The target is a bacterial nucleotidyltransferase.

Target sequence: MAARIPVDRARIAEFCRRHHIRRLALFGSVLRDDFRPDSDVDVLVEFEPGRTPGLAFFSMQDELSELLGRRVDLNTPGDLSRYFRDEVLREAENQYVAA

Starting nanobody, numbered sequentially along the chain: QVQLQESGGGLVMTGGSLRLSCAVSGRTGSIKIFAWFRQAPGKEREFVSGMMKSLGTTYSADSVKDRFTISRDKTKNTVYLQMNSLKPEDTAVYYCAAATRYGGDRGVQPEGYDYWGQGTQVTVSS

Here is the predicted structure of the unmutated complex.
Amino acid sequence: MAARIPVDRARIAEFCRRHHIRRLALFGSVLRDDFRPDSDVDVLVEFEPGRTPGLAFFSMQDELSELLGRRVDLNTPGDLSRYFRDEVLREAENQYVAA
Amino acid sequence: QVQLQESGGGLVMTGGSLRLSCAVSGRTGSIKIFAWFRQAPGKEREFVSGMMKSLGTTYSADSVKDRFTISRDKTKNTVYLQMNSLKPEDTAVYYCAAATRYGGDRGVQPEGYDYWGQGTQVTVSS
């Protein structure tokens, strides 16, 4: 499913390598026809084992927002309710996966 | 910002059905989850049913999951709660709520929700 915003894969990959992210994916309205001018871009990230950031998570959200040109709502799998986590993980569209 | 207004409450007999509506207005782009909560006299507000706005995935409290269904009409900006097979223990004020974060385990807690309606009374009589 194509994202409804432009995504620079090379810049996304550089961002992910710097921040020890093994998977970055888009989910939510950015993949659907109900994406609106005031919508957040919902982003899912999974970090390399042992590399989960502390307060740097918030600066990553801001940096990624500038990179994507839209307000980003940055989430880990644990930030999602267990009632829909599996469906989000299944439906999300990868923009970066570490080799 | 976001306003929520419930309607459709009333008196219904045990075994009956009722559909609640929640009109959603304002800047809704940051909303992630819609939910219904209820509060019986002398009790705390409890989760009834929720829906992820973008994917439409729904989830409900065990006590209602086979009887109540949350849904949404995007064109009317309205969230519904279809309540079937009503019981006296369903008597409560029902609240529509909206969250701007996905909430983790807080997705079934009132503290995870940013916007609330005024509530609509549902009374189920024997």

All structures and binding outcomes here are computational predictions, and none has been measured.

The first mutant, Y102→P + V108→L in the binder's CDR3, is predicted to impair binding severely. In the starting design, Y102 lies against target F27, D42, L80 and F84 and hydrogen-bonds to D42, while V108 touches target Y83. The mutant has no reliable docked structure. Proline removes the aromatic ring and hydroxyl and constrains the backbone, making it the likelier cause, though the longer leucine may contribute.

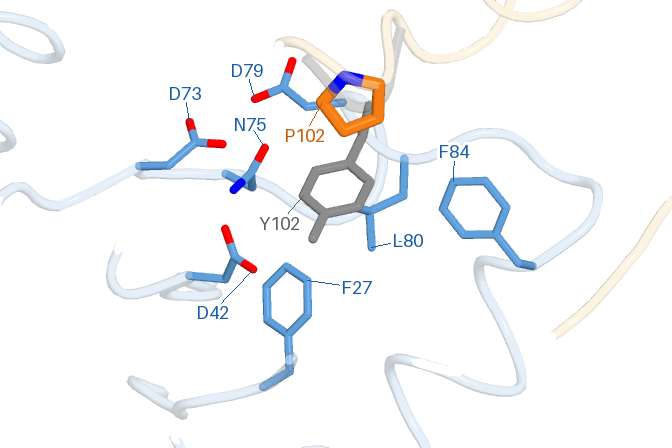
Y102→P, overlaid on the earlier design's pose near target F27, D42, L80 and F84, with the old side chain gray, the new one orange and target residues blue. These views use one predicted model apiece and draw its polar contacts as dashes; the text follows the consensus of the predictions, so the two can differ.

T28→Y + Q109→E scores above the starting design and becomes the incumbent. In CDR1, T28 only grazes target R36 and D38, whereas the larger tyrosine rests against R36. Position 109 in CDR3 makes no lasting contact as either residue. Elsewhere, binder R72 gains a salt bridge to target D34, and binder Y102 a backbone hydrogen bond to target S81. A ring lying along an arginine is plausible chemistry, but neither substitution can be credited alone.

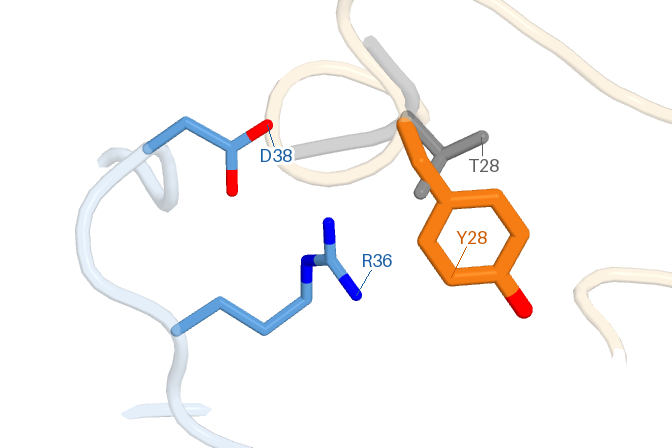
T28→Y beside target R36 and D38.

Predicted affinity falls with G29→S in CDR1. The glycine hydrogen-bonds to target D38 through its backbone. Serine also bonds to D38, but the neighboring binder Y28 loses its contact with target R36. Glycine may allow a loop shape that a side chain disturbs, and the incumbent keeps it.

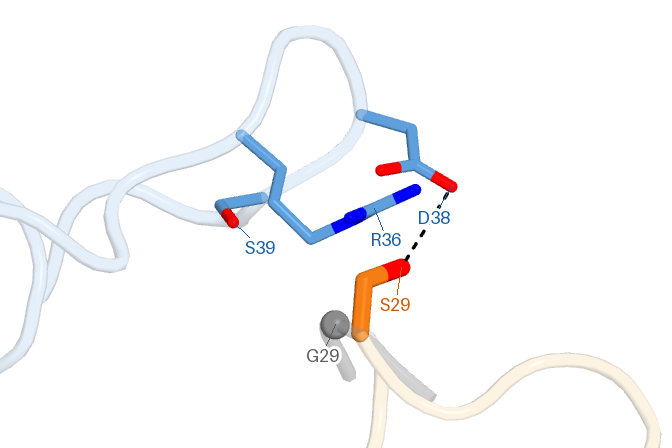
G29→S near target R36, D38 and S39.

M52→F in CDR2 scores far below the incumbent. The methionine fits against a hydrophobic patch formed by target F27, F84 and V88, and with phenylalanine the complex cannot be modelled with confidence. Both residues are nonpolar, so shape is the probable issue: a flexible chain can bend into a space that a rigid ring cannot.

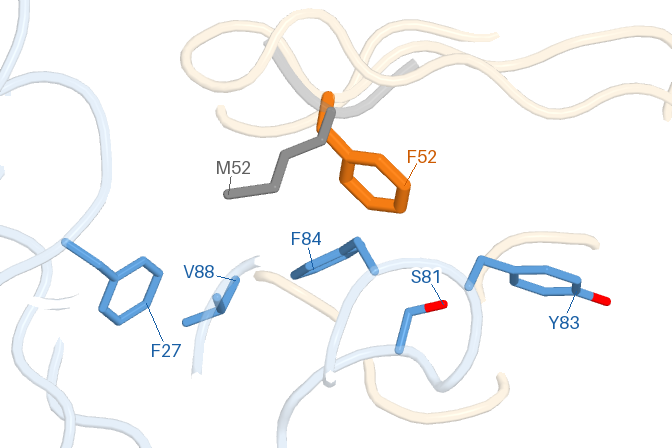
M52→F with target F27, Y83, F84 and V88.

G107→D in CDR3 is predicted to improve binding. The glycine has no steady contact, while the aspartate hydrogen-bonds to target S81 and sits against S81 and Y83. A short acidic side chain seems well suited to this spot, which offers a hydroxyl donor with the positive target R82 next door. The incumbent now carries Y28, D107 and E109.

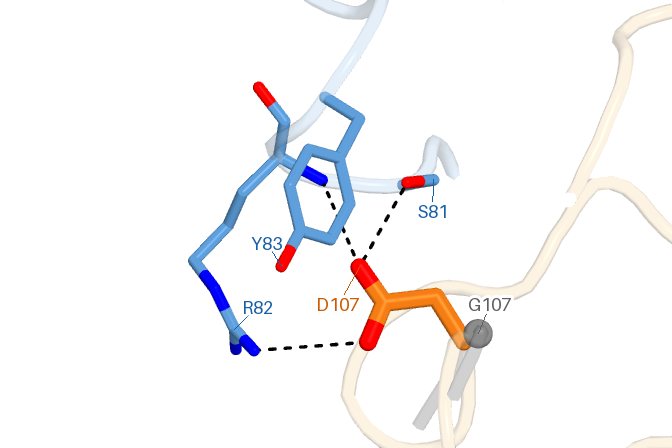
G107→D alongside target S81, R82 and Y83.

With G29→R + D107→Y, predicted affinity drops sharply. The incumbent uses G29 for a backbone bond to target D38 and D107 for contacts with target S81 and Y83, and the mutant yields no trustworthy pose. Arginine might seem a good match for D38, but even serine was unfavorable at 29. Tyrosine meanwhile replaces a compact carboxylate with a bulky ring. Either change could be responsible.

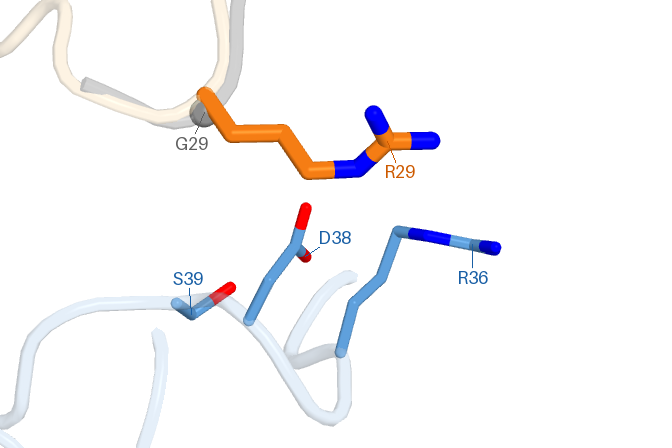
G29→R near target R36, D38 and S39.

Y28→T + I31→T, both in CDR1, scores above the incumbent and replaces it. In this comparison, position 28 only brushes target D38 as either residue, so the earlier tyrosine contact with R36 looks unreliable. Position 31 has no steady contact before or after. The gains lie elsewhere: binder G29 and S30 hydrogen-bond to target D40, and framework K74 forms a salt bridge to target D34. The loop may settle better against this acidic surface, although the two substitutions are not separated. T28 is restored, and T31, D107 and E109 carry forward.

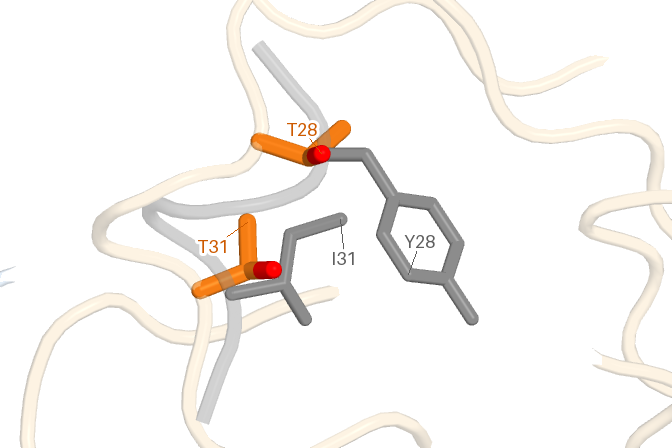
Y28→T + I31→T, with no target residue close enough to be drawn.

K32→H + Y102→H is predicted to impair binding greatly. In CDR1, K32 forms salt bridges with target D40, D42 and D73, which the shorter, mostly neutral histidine hardly reaches. H102 retains the tyrosine's packing and its backbone bond to target S81, but trades the hydrogen bond to D42 for bonds to target D73 and N75. Losing the positive charge at the aspartate cluster is the more obvious explanation, though a cost from H102 cannot be excluded.

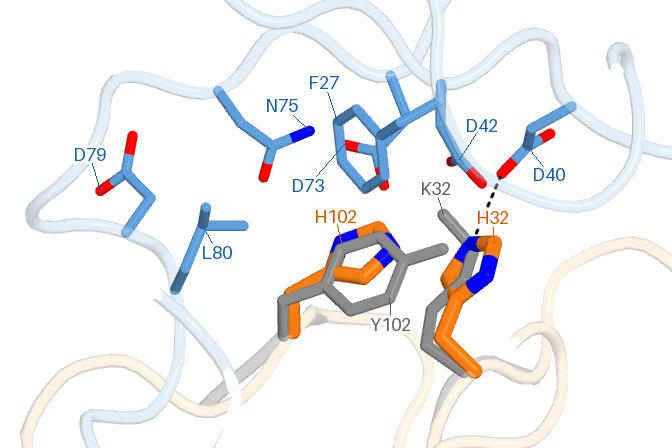
K32→H + Y102→H among target F27, D40, D42, D73, N75 and L80.

M52→F + E109→Q lands far below the incumbent. Phenylalanine touches target Y83 and F84, giving up the methionine's contacts with F27 and V88. Binder I33 and Y59 both lose target F84, and binder R101 loses its hydrogen bond to the backbone of target L74, while binder L55 picks up target E91. Position 109 still has no steady partner. The ring appears to disrupt the packing around F84, in keeping with the earlier result for M52→F alone.

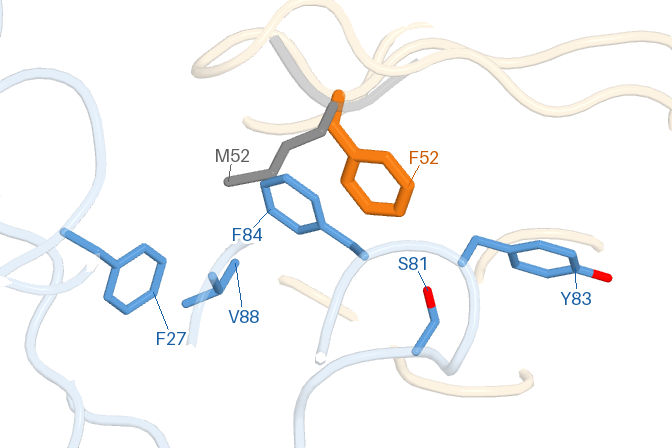
M52→F with target F27, Y83, F84 and V88.

Predicted affinity falls steeply for M52→I + Y59→W, both in CDR2. Isoleucine keeps only target F84 of the methionine's three partners, and tryptophan covers target Y83 and F84 as tyrosine does. Binder L55 gains target V88 and E91, and binder D105 pairs with target R82, but binder G29, R101 and Y102 lose hydrogen bonds to the target backbone. The shorter, branched isoleucine probably cannot span the hydrophobic patch, though the larger ring at 59 may also displace the binder.

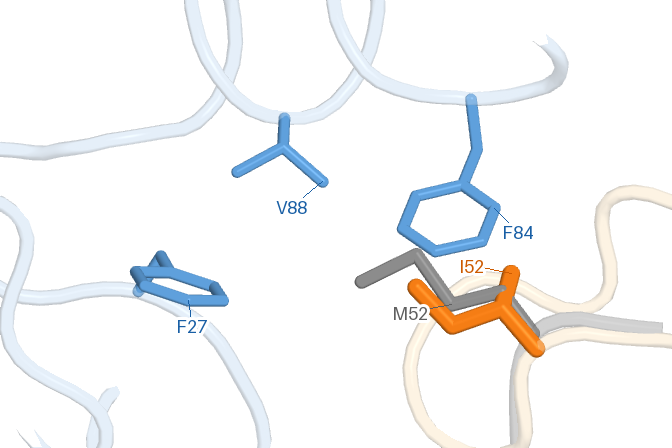
M52→I facing target F27, F84 and V88.

D107→A is predicted to impair binding. In the incumbent, the aspartate contacts target S81 and Y83, hydrogen-bonds to S81 and the backbone of R82, and forms a salt bridge with R82. Alanine only skims S81. Binder R101 also loses target D73 and L74, and binder K32 its packing on target D40, although binder L55 gains target V88. With both glycine and alanine scoring below aspartate, the carboxylate is the likely source of the benefit.

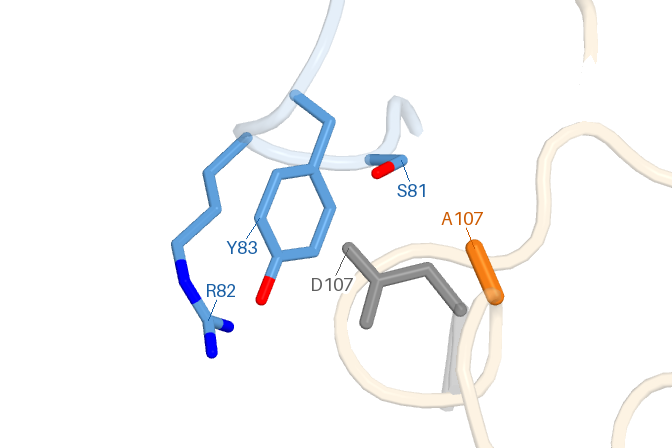
D107→A alongside target S81, R82 and Y83.

V108→T leaves predicted affinity essentially unchanged, and the incumbent stays. Both side chains rest on target Y83. Threonine has nearly the shape of valine, with a hydroxyl in place of one methyl, so this CDR3 contact seems to tolerate some polarity when size is preserved.

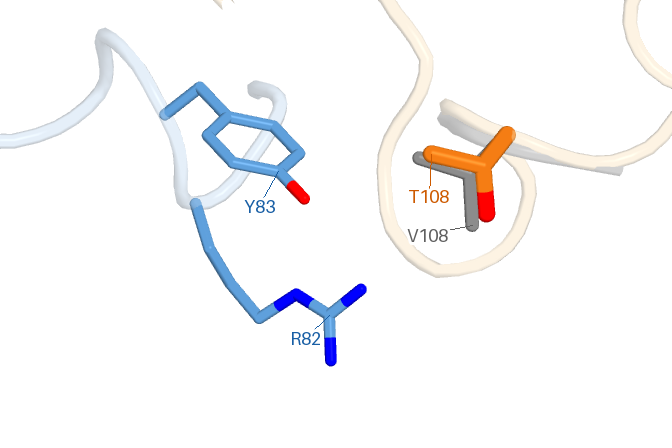
V108→T beside target R82 and Y83.

Y59→R + Y102→D scores far below the incumbent. Y59 normally covers target Y83 and F84, and Y102 lies against target F27, D42, L80 and F84. No dependable pose emerges for the mutant. Both substitutions put a charge where a ring met a largely hydrophobic surface, and D102 could also be repelled by target D42 and D73. Their separate costs are unknown.

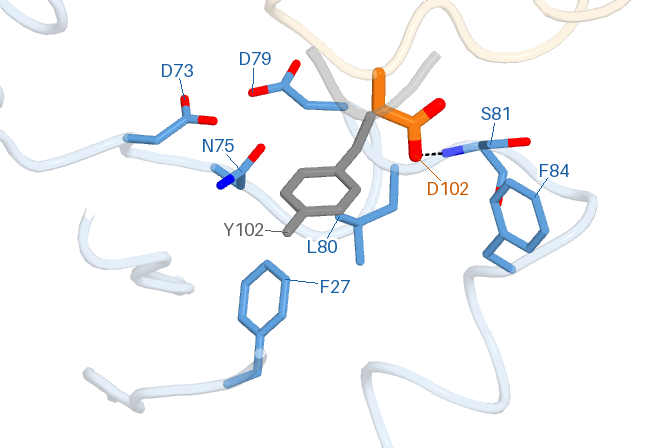
Y102→D near target F27, D73, N75, L80 and F84.

M52→F, now alone on the current incumbent, is predicted to impair binding heavily. This time the ring touches target F84 and V88 but misses F27. Binder L55 gains target E91, while binder K32 loses its packing on target D40, K74 its salt bridge to target D34, and R101 its bond to target L74. Such scattered losses suggest that accommodating the ring shifts the whole binder.

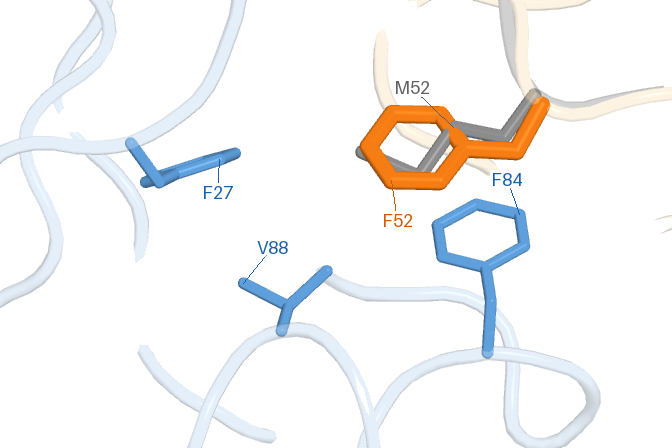
M52→F facing target F27, F84 and V88.

L55→F + R101→Y brings a large fall in predicted affinity. In CDR2, position 55 moves its contact from target E87 to V88. In CDR3, R101 has a salt bridge to target D73 and a hydrogen bond to the backbone of target L74, and tyrosine replaces neither. Binder K32 also stops packing against target D40. Removing a positive charge from this acidic region is a plausible cause, but the effect of F55 is not isolated.

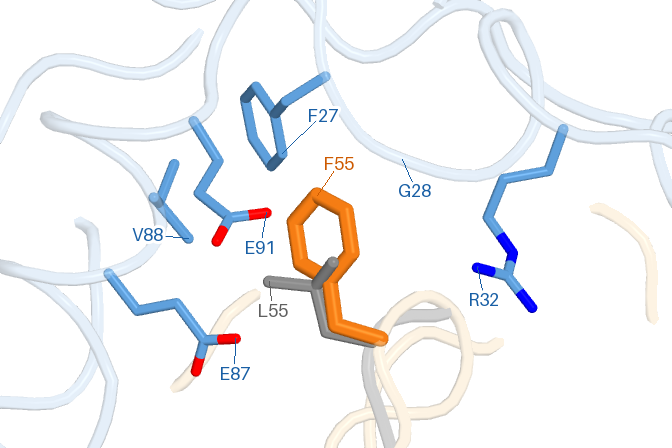
L55→F near target R32, E87, V88 and E91.

M52→W also ranks far beneath the incumbent. Tryptophan lies against target S81, Y83 and F84, leaving F27 and V88. Binder I33 and Y59 lose target F84, and binder S30 loses its bond to target D40. New contacts from binder L55 to target F84 and E91, and from binder D105 to target R82, do not compensate. Like phenylalanine and isoleucine, tryptophan fails to reach F27, which suggests that the slender, flexible methionine is what fits here.

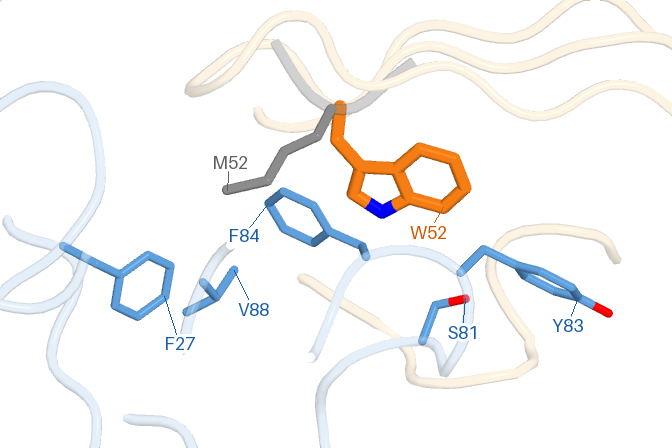
M52→W with target F27, S81, Y83, F84 and V88.

The best design carries I31→T + G107→D + Q109→E. It scores far above the starting nanobody and has a confidently predicted interface.

Final sequence: QVQLQESGGGLVMTGGSLRLSCAVSGRTGSTKIFAWFRQAPGKEREFVSGMMKSLGTTYSADSVKDRFTISRDKTKNTVYLQMNSLKPEDTAVYYCAAATRYGGDRDVEPEGYDYWGQGTQVTVSS

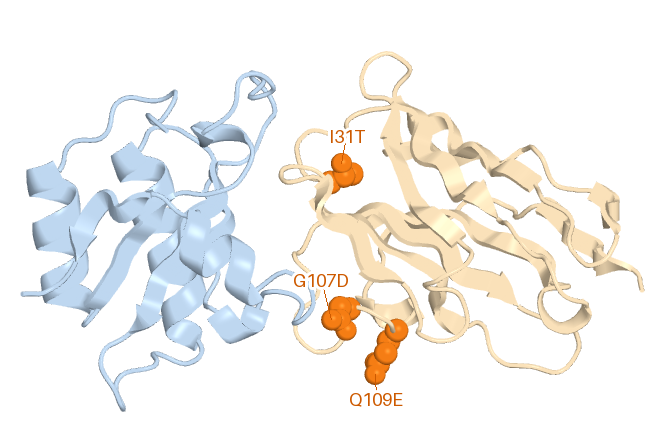
The final complex, with the target pale blue, the binder pale orange and side chains that differ from the start shown as orange spheres.

The predictions favor a binder that fits the target's hydrophobic patch closely and complements the charges around it. At target F27, F84 and V88, they favor methionine at binder position 52, with I33, T57, Y59 and Y102 also gathered around F84. At target D40, D42 and D73, they favor the long, positive K32 and R101, with Y102 hydrogen-bonding to D42. Support for K32, Y59, R101 and Y102 comes from contacts and paired substitutions, so it is less direct than for M52.

At target S81, R82 and Y83, the predictions favor aspartate at binder position 107, the only gain traced to a single substitution, and accept valine or threonine at 108. Near target D38 and D40, they favor glycine at binder position 29, with S30 adding a hydrogen bond. Binder T31 and E109 arrived in successful pairs but have no steady target contact, so their individual value is uncertain. The changes to avoid, on these predictions, are rings and probably branching at 52, a side chain at 29, loss of the carboxylate at 107, and combinations that remove the tyrosines or the positive charges facing the target's aspartates.